Student: The target is a MaoC-like domain-containing protein from Actinomycetes; the sequence may be one domain of it: MGEDNRLRAEDLPVGELIELGSQTVTRAEIIEFATQWDPQPFHIDADFARGTMFGDVIGSGLHTLAIFQRLAALNLYRQWAVVAGRAVRNVQLTAPLRPDTTVRATVRVDSVTPHSPGRSLVCKTGRVWHEDTVLMTVEFESYVLSRS
The starting binder is an 89-residue minibinder: MSEEEERMAEVKALVNELVRRALDGDPEFTPEETDDAIDVMWVYHMYEPSGPEKVRQYLKSAVEGKMAKIENKEGRAYKILSEILALLQ

Co-folded model of the target and the binder:
Amino acid sequence: MGEDNRLRAEDLPVGELIELGSQTVTRAEIIEFATQWDPQPFHIDADFARGTMFGDVIGSGLHTLAIFQRLAALNLYRQWAVVAGRAVRNVQLTAPLRPDTTVRATVRVDSVTPHSPGRSLVCKTGRVWHEDTVLMTVEFESYVLSRS
Amino acid sequence: MSEEEERMAEVKALVNELVRRALDGDPEFTPEETDDAIDVMWVYHMYEPSGPEKVRQYLKSAVEGKMAKIENKEGRAYKILSEILALLQ
């Protein structure tokens, strides 16, 4: 096995805004996700959604959260000695996820606190953006291995 | 870019700033003003697909309503809302 070179809690950049990359979300993906996980008419039925004030289907808020987690997993957590997620808190949905939108995600580590021998609690603020518009803000807690 | 397009781009930028400051915990925002910022953002995005005339009509009404309730007219939330309103005239 290769050496475990993943970052420990002491190595995490507290206060730094980290870019997590981007992802284009198609109409088909919005409908597919919502059909499985949040099948409200304004997420899955284009005729129904056309009659709403949104004028078209919009993505589920759960889908926006899932996109954040996917980008974080691929571009952040692979590099951290993550033990487990602890909490998802204070999800604020601030603009709709529209079809065929390229979104990007950011995260900031807010604090790292020793929790038990060899393990720290890491609190983070995540955001999903389209251009300069915040679509979602969320607070995450994770346990990450410490060197001590 | 037309004058109307430029004005709508400025409206969008100010709405984004209003919400960003509220979500960042700007101490000049009360909890009520934070909620107001989110409401204003949703009004903008609800009517944006209907074009600038609908944005002007509905966003102006929402912004005026929020400004009327704010006691601290020297605070950042009120000032940003005032700038938005000026662009919607």
Where do the two meet?

Tutor: Two binder helices lie against target strands, at Arg127, Trp129, Thr133, Val134 and Thr137, and against loops at Met53-Phe54, Gln92-Arg98 and Glu131-Asp132. On helix 1, Asn16, Val19, Arg20, Leu23 and Asp24 face the target. On helix 2, Ile38, Met41, Trp42, His45 and Met46 do. Trp42 covers the most ground, lying against Phe54, Leu93, Thr94, Ala95 and Pro96.

Student: Is any of this measured?

Tutor: No. A structure prediction model produced both the structures and the binding outcomes. Each trial alters the best design so far, which I'll call the parent.

Student: The first trial is I38A. What does it do?

Tutor: Predicted binding is weaker, so the parent stays. Ile38, on helix 2, rests against the target's Thr94. Alanine is much smaller, so it probably fills that spot less well. The model gives no reliable placement for the variant, so its new contacts can't be read.

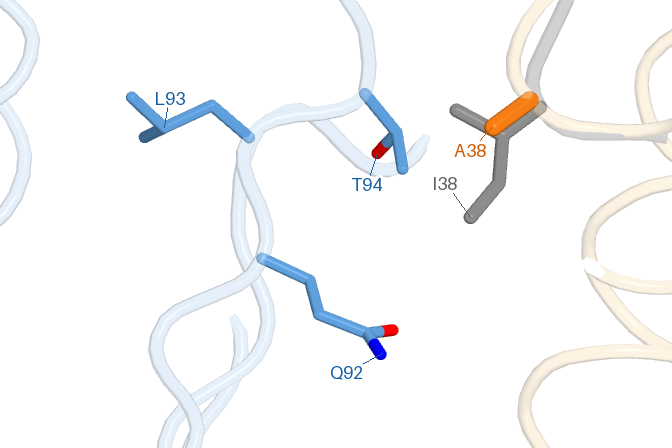
I38A on the binder, with the old side chain in gray, the new one in orange and target residues Gln92, Leu93 and Thr94 in blue. Each close-up shows one of several predicted models, with close polar atoms joined by dashes; the discussion ignores those that don't recur across predictions.

Student: Next is V19I, one carbon larger. Does the added bulk help?

Tutor: The change ranks lower, and the parent is kept. Val19, on helix 1, also sits against Thr94. Perhaps the larger side chain has too little room there, but the variant has no dependable pose to confirm it.

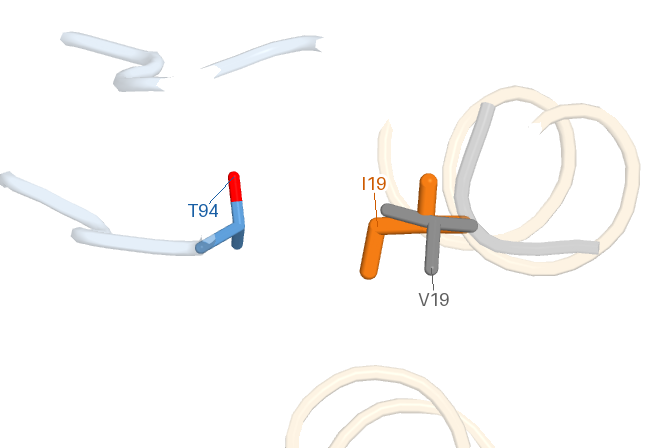
V19I on the binder, beside Thr94 of the target.

Student: Then three changes together: K12D, I38Q and H45L.

Tutor: The predicted effect is negative, and the parent stands. Lys12 only grazes Glu131 and Thr133, Ile38 touches Thr94, and His45 lies on Ala95 and Pro96 while its backbone hydrogen-bonds to Arg98. K12D places a negative charge near the target's Glu131, and I38Q puts a polar group where a greasy one was. Either could hurt, but the trial can't divide the blame.

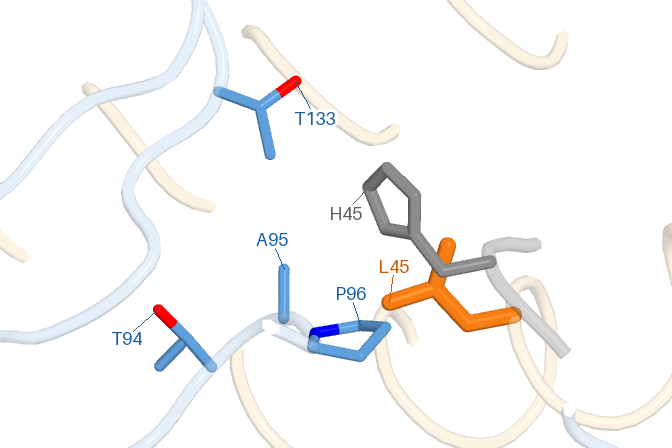
H45L on the binder, near Thr94, Ala95, Pro96 and Thr133 of the target.

Student: What about M41Y, in the middle of helix 2?

Tutor: The modelled interaction gets stronger, and this design becomes the parent. Met41 touched only Thr133. Tyr41 lies against Thr94 and Thr133, and its side chain hydrogen-bonds to the backbone of Val134. The likely gain is a ring plus a polar hydroxyl. Met46 also picks up Phe54 and a backbone hydrogen bond to Arg98, though Asn16 loses its contacts with Thr133.

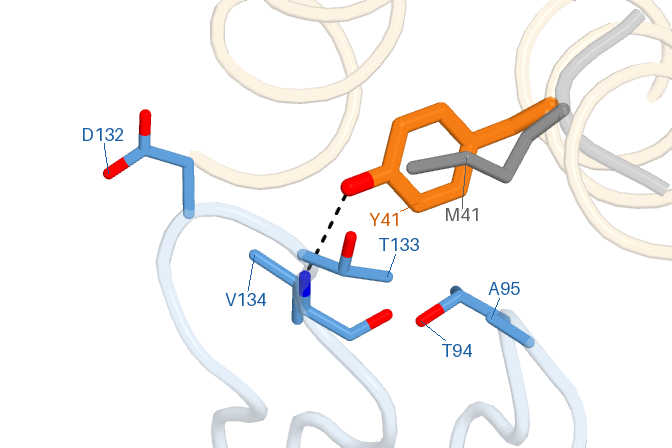
M41Y on the binder, with Thr94, Ala95, Asp132, Thr133 and Val134 of the target.

Student: Now Y41A and W42L, which remove two aromatic rings at once.

Tutor: Predicted affinity is about level, so the parent remains. That is surprising: Ala41 hardly meets Thr94, and Leu42 keeps only Thr94 out of Trp42's five neighbors. Asn16 does regain hydrogen bonds to Asp132 and Thr133, which may compensate in part. The contacts alone don't settle it.

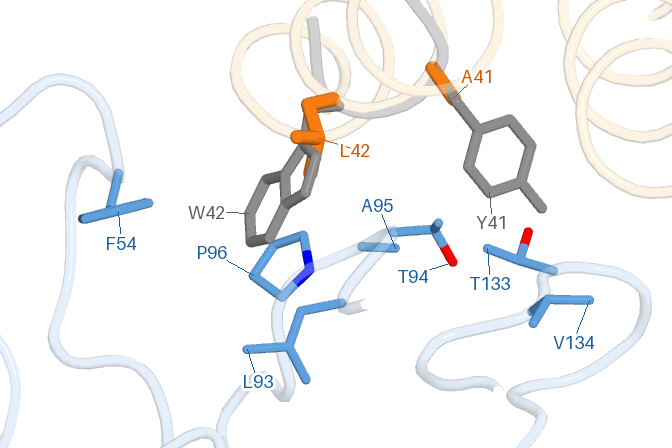
Y41A and W42L on the binder, with Phe54, Leu93, Thr94, Ala95, Pro96, Thr133 and Val134 of the target.

Student: L23I only moves a branch in the side chain. Does it matter?

Tutor: It ranks higher and is carried forward. In the parent, Leu23 on helix 1 touches Gln92 and Thr94. Ile23 instead lies against Arg127, Val134 and Thr137, and its backbone hydrogen-bonds to Arg127. The two side chains are equally greasy, so shape is the probable difference.

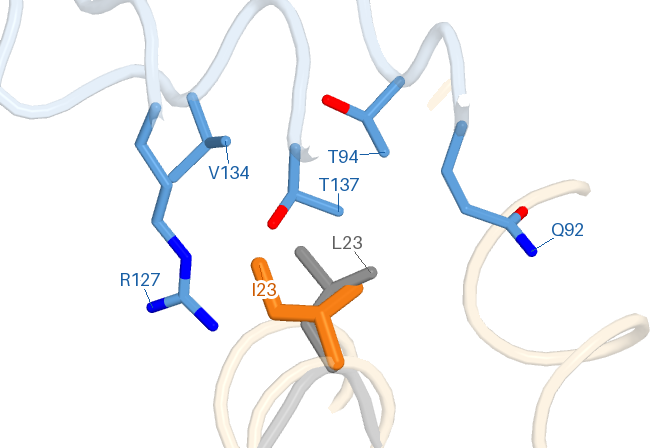
L23I on the binder, with Gln92, Thr94, Arg127, Val134 and Thr137 of the target.

Student: Back to position 19, with V19M.

Tutor: Predicted binding is much weaker, and the parent is unchanged. Val19 makes only a light contact with Thr94 here, and the variant's pose is unreliable. Methionine is longer than valine, so the result fits the idea that this spot has little room to spare, as V19I suggested.

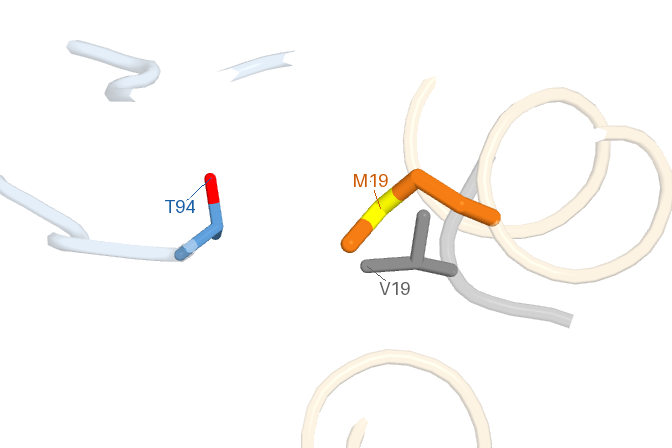
V19M on the binder, beside Thr94 of the target.

Student: And Y41I with H45Q?

Tutor: The predicted effect is strongly negative; the parent holds. Y41I removes the hydroxyl that reaches Val134's backbone. H45Q replaces the ring lying on Ala95, Pro96 and Thr133. Both losses are plausible causes, but they come as a pair and the new pose can't be trusted.

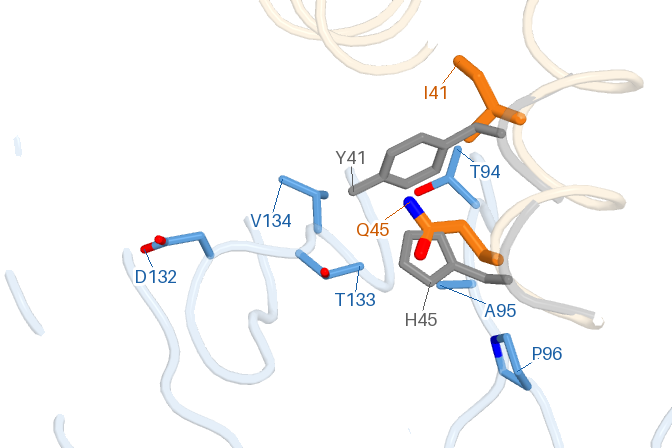
Y41I and H45Q on the binder, with Thr94, Ala95, Pro96, Asp132, Thr133 and Val134 of the target.

Student: So try H45L by itself.

Tutor: It ranks far lower, and the parent stays. This time position 45 stands alone. Leucine is greasy enough for Ala95 and Pro96, so grease isn't all that the site asks for; histidine's polar ring seems to matter. The prediction offers no firm pose to show how.

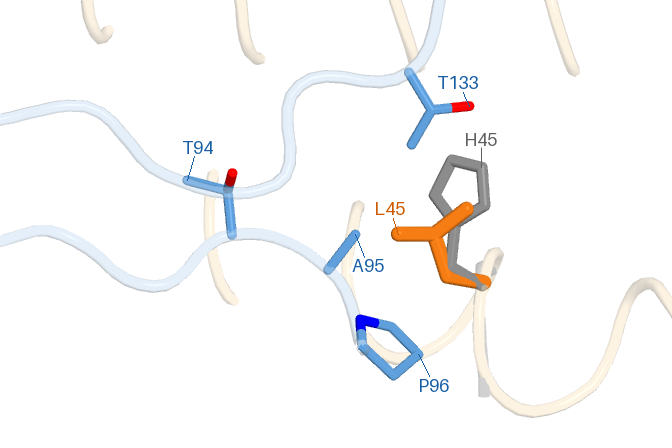
H45L on the binder, the variant laid onto the earlier design's pose, with Thr94, Ala95, Pro96 and Thr133 of the target.

Student: Another three together: R20L, W42F and Y47L.

Tutor: The modelled interaction is stronger, and the trio moves into the parent. Leu20 keeps Trp129 but gives up a side-chain hydrogen bond to Asp132's backbone. Phe42 keeps Phe54, Thr94, Ala95 and Pro96 but loses Leu93. Leu47 now rests on Met53, which Tyr47 scarcely reached. That new greasy contact may help, but no single change can claim the gain.

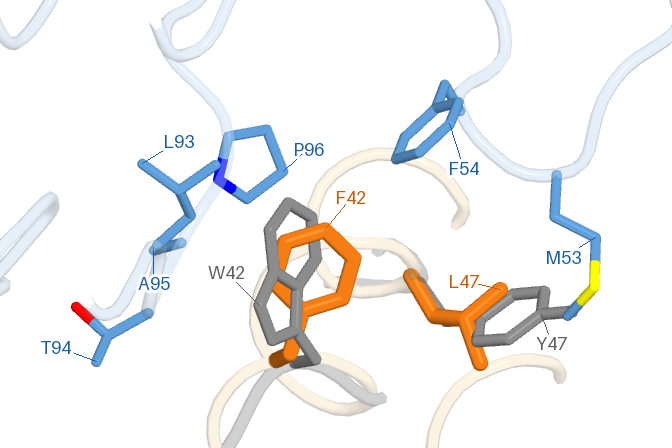
W42F and Y47L on the binder, with Met53, Phe54, Leu93, Thr94, Ala95 and Pro96 of the target.

Student: G65E is on helix 3. Does it reach the target?

Tutor: No, and predicted affinity hardly moves, so the parent is kept. Neither Gly65 nor Glu65 has a steady target contact, which probably explains the flat result.

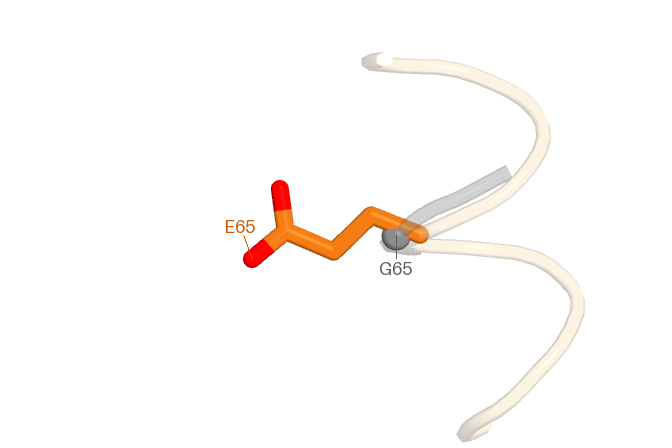
G65E on the binder, where no target residue is close enough to be drawn.

Student: What do I23L and F42M do together?

Tutor: Predicted binding is far weaker, and the parent stands. Leu23 goes back to Gln92 and Thr94, giving up Arg127, Val134 and Thr137. Met42 keeps Thr94 and Ala95 but loses Phe54 and Pro96. The position 23 result agrees with L23I, while the loss of an aromatic ring at 42 may add to the damage.

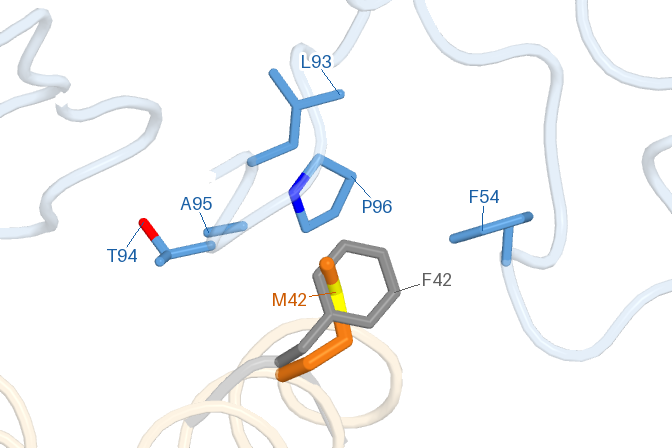
F42M on the binder, with Phe54, Leu93, Thr94, Ala95 and Pro96 of the target.

Student: Then F42P with M46T, both on helix 2.

Tutor: This pair ranks far lower, leaving the parent in place. Proline tends to disrupt helices, and it also removes the ring at 42. Threonine is smaller than Met46, which lies on Met53 and Phe54. The pair can't be separated, and the variant's pose is too uncertain to read.

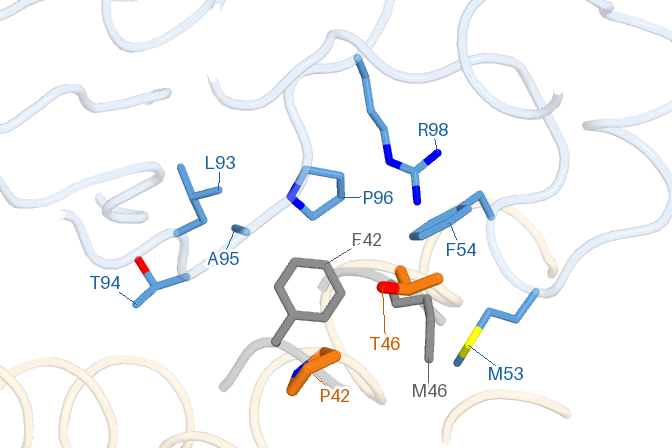
F42P and M46T on the binder, with Met53, Phe54, Leu93, Thr94, Ala95, Pro96 and Arg98 of the target.

Student: Y41S and F42W: one side chain shrinks, its neighbor grows.

Tutor: The predicted effect is positive, and both changes are carried forward. Ser41 gives up Tyr41's packing but hydrogen-bonds through its side chain to Thr94's backbone. Trp42 regains Leu93, including a side-chain hydrogen bond to its backbone. Asn16 again bonds to Asp132 and Thr133. The larger ring at 42 may drive this, though the trial doesn't isolate it.

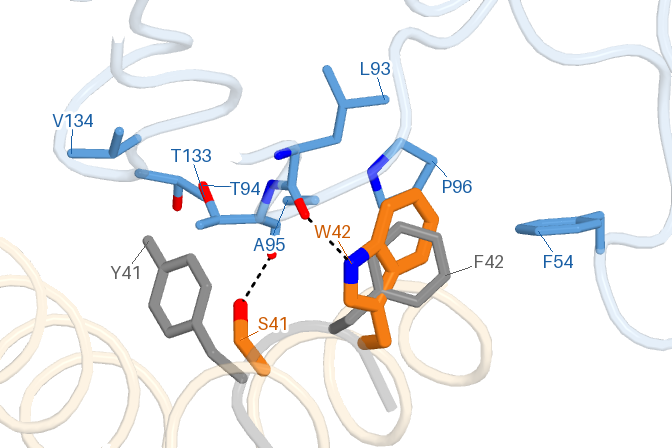
Y41S and F42W on the binder, with Phe54, Leu93, Thr94, Ala95, Pro96, Thr133 and Val134 of the target.

Student: L20R restores the original arginine. Is leucine needed?

Tutor: Apparently not: the two come out about even, and the parent stays. Leu20 touches Trp129 and Val134, while Arg20 keeps only Trp129. Both have enough carbon chain to lie on the tryptophan, which may be what counts.

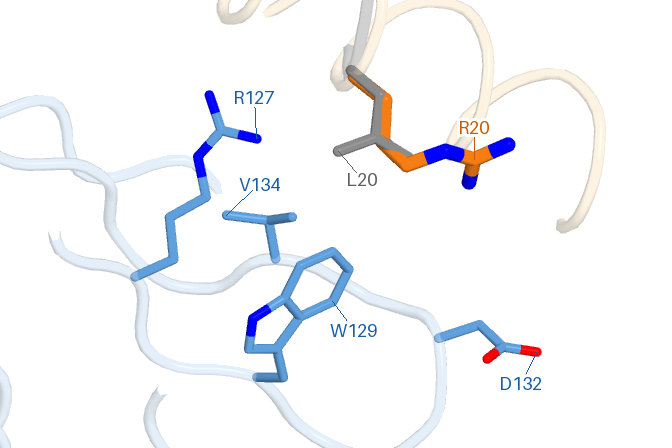
L20R on the binder, with Arg127, Trp129, Asp132 and Val134 of the target.

Student: And D24H, on helix 1?

Tutor: Predicted affinity is lower, so the parent is retained. Asp24 forms a salt bridge with the target's Arg127. His24 only brushes Arg108 and Arg127. Losing the negative charge is the likely reason.

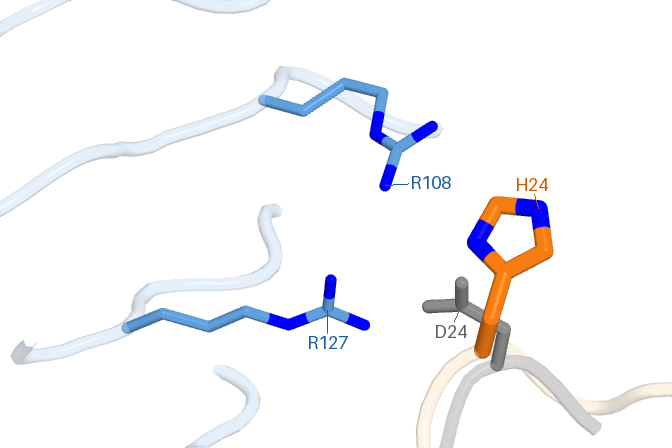
D24H on the binder, with Arg108 and Arg127 of the target.

Student: That was the last trial. Which design is best overall?

Tutor: The parent from the Y41S and F42W trial. It differs from the start by R20L, L23I, M41S and Y47L, with Trp42 back in place, and its predicted binding is far stronger than the start's: MSEEEERMAEVKALVNELVLRAIDGDPEFTPEETDDAIDVSWVYHMLEPSGPEKVRQYLKSAVEGKMAKIENKEGRAYKILSEILALLQ

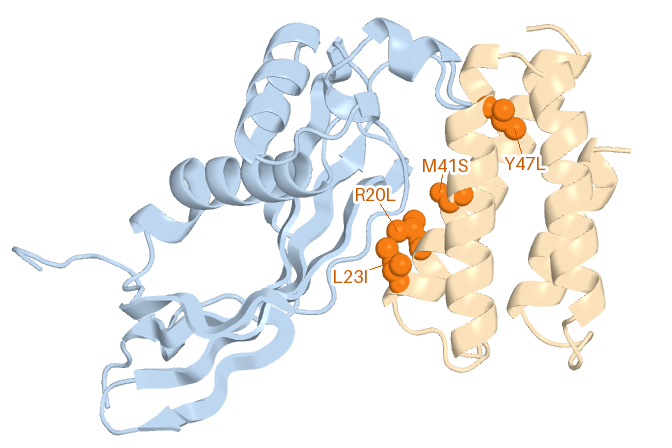
The whole final complex, with the target in pale blue, the binder in pale orange and the side chains that differ from the start as orange spheres.

Student: So what does this target want from a binder?

Tutor: On helix 1, the predictions favor a compact valine at 19 against Thr94, since both larger side chains do worse. They favor isoleucine over leucine at 23, beside Arg127, Val134 and Thr137, and a negative charge at 24 for Arg127. Position 20 tolerates leucine or arginine over Trp129.

On helix 2, they favor a greasy isoleucine at 38; alanine does worse, and glutamine was tried only in company. Keep histidine at 45, where leucine alone is strongly disfavored. A broad aromatic at 42 looks best for the Phe54 and Leu93-Pro96 loops, but less firmly: leucine there, paired with Y41A, came out level. At 41, side chains that can hydrogen-bond, tyrosine or serine, appear in the improved designs, though only tyrosine was tested alone.

Student: And what should I avoid?

Tutor: Extra bulk at 19, loss of the charge at 24, and a purely greasy swap at 45. Be wary of proline at 42 and threonine at 46, which were tested only together. Leucine at 47 arrived within a successful trio, so its own value is unknown. Asn16 contacts Asp132 and Thr133 in the final design, but it was never varied. Position 65 makes no contact, so changing it offers little.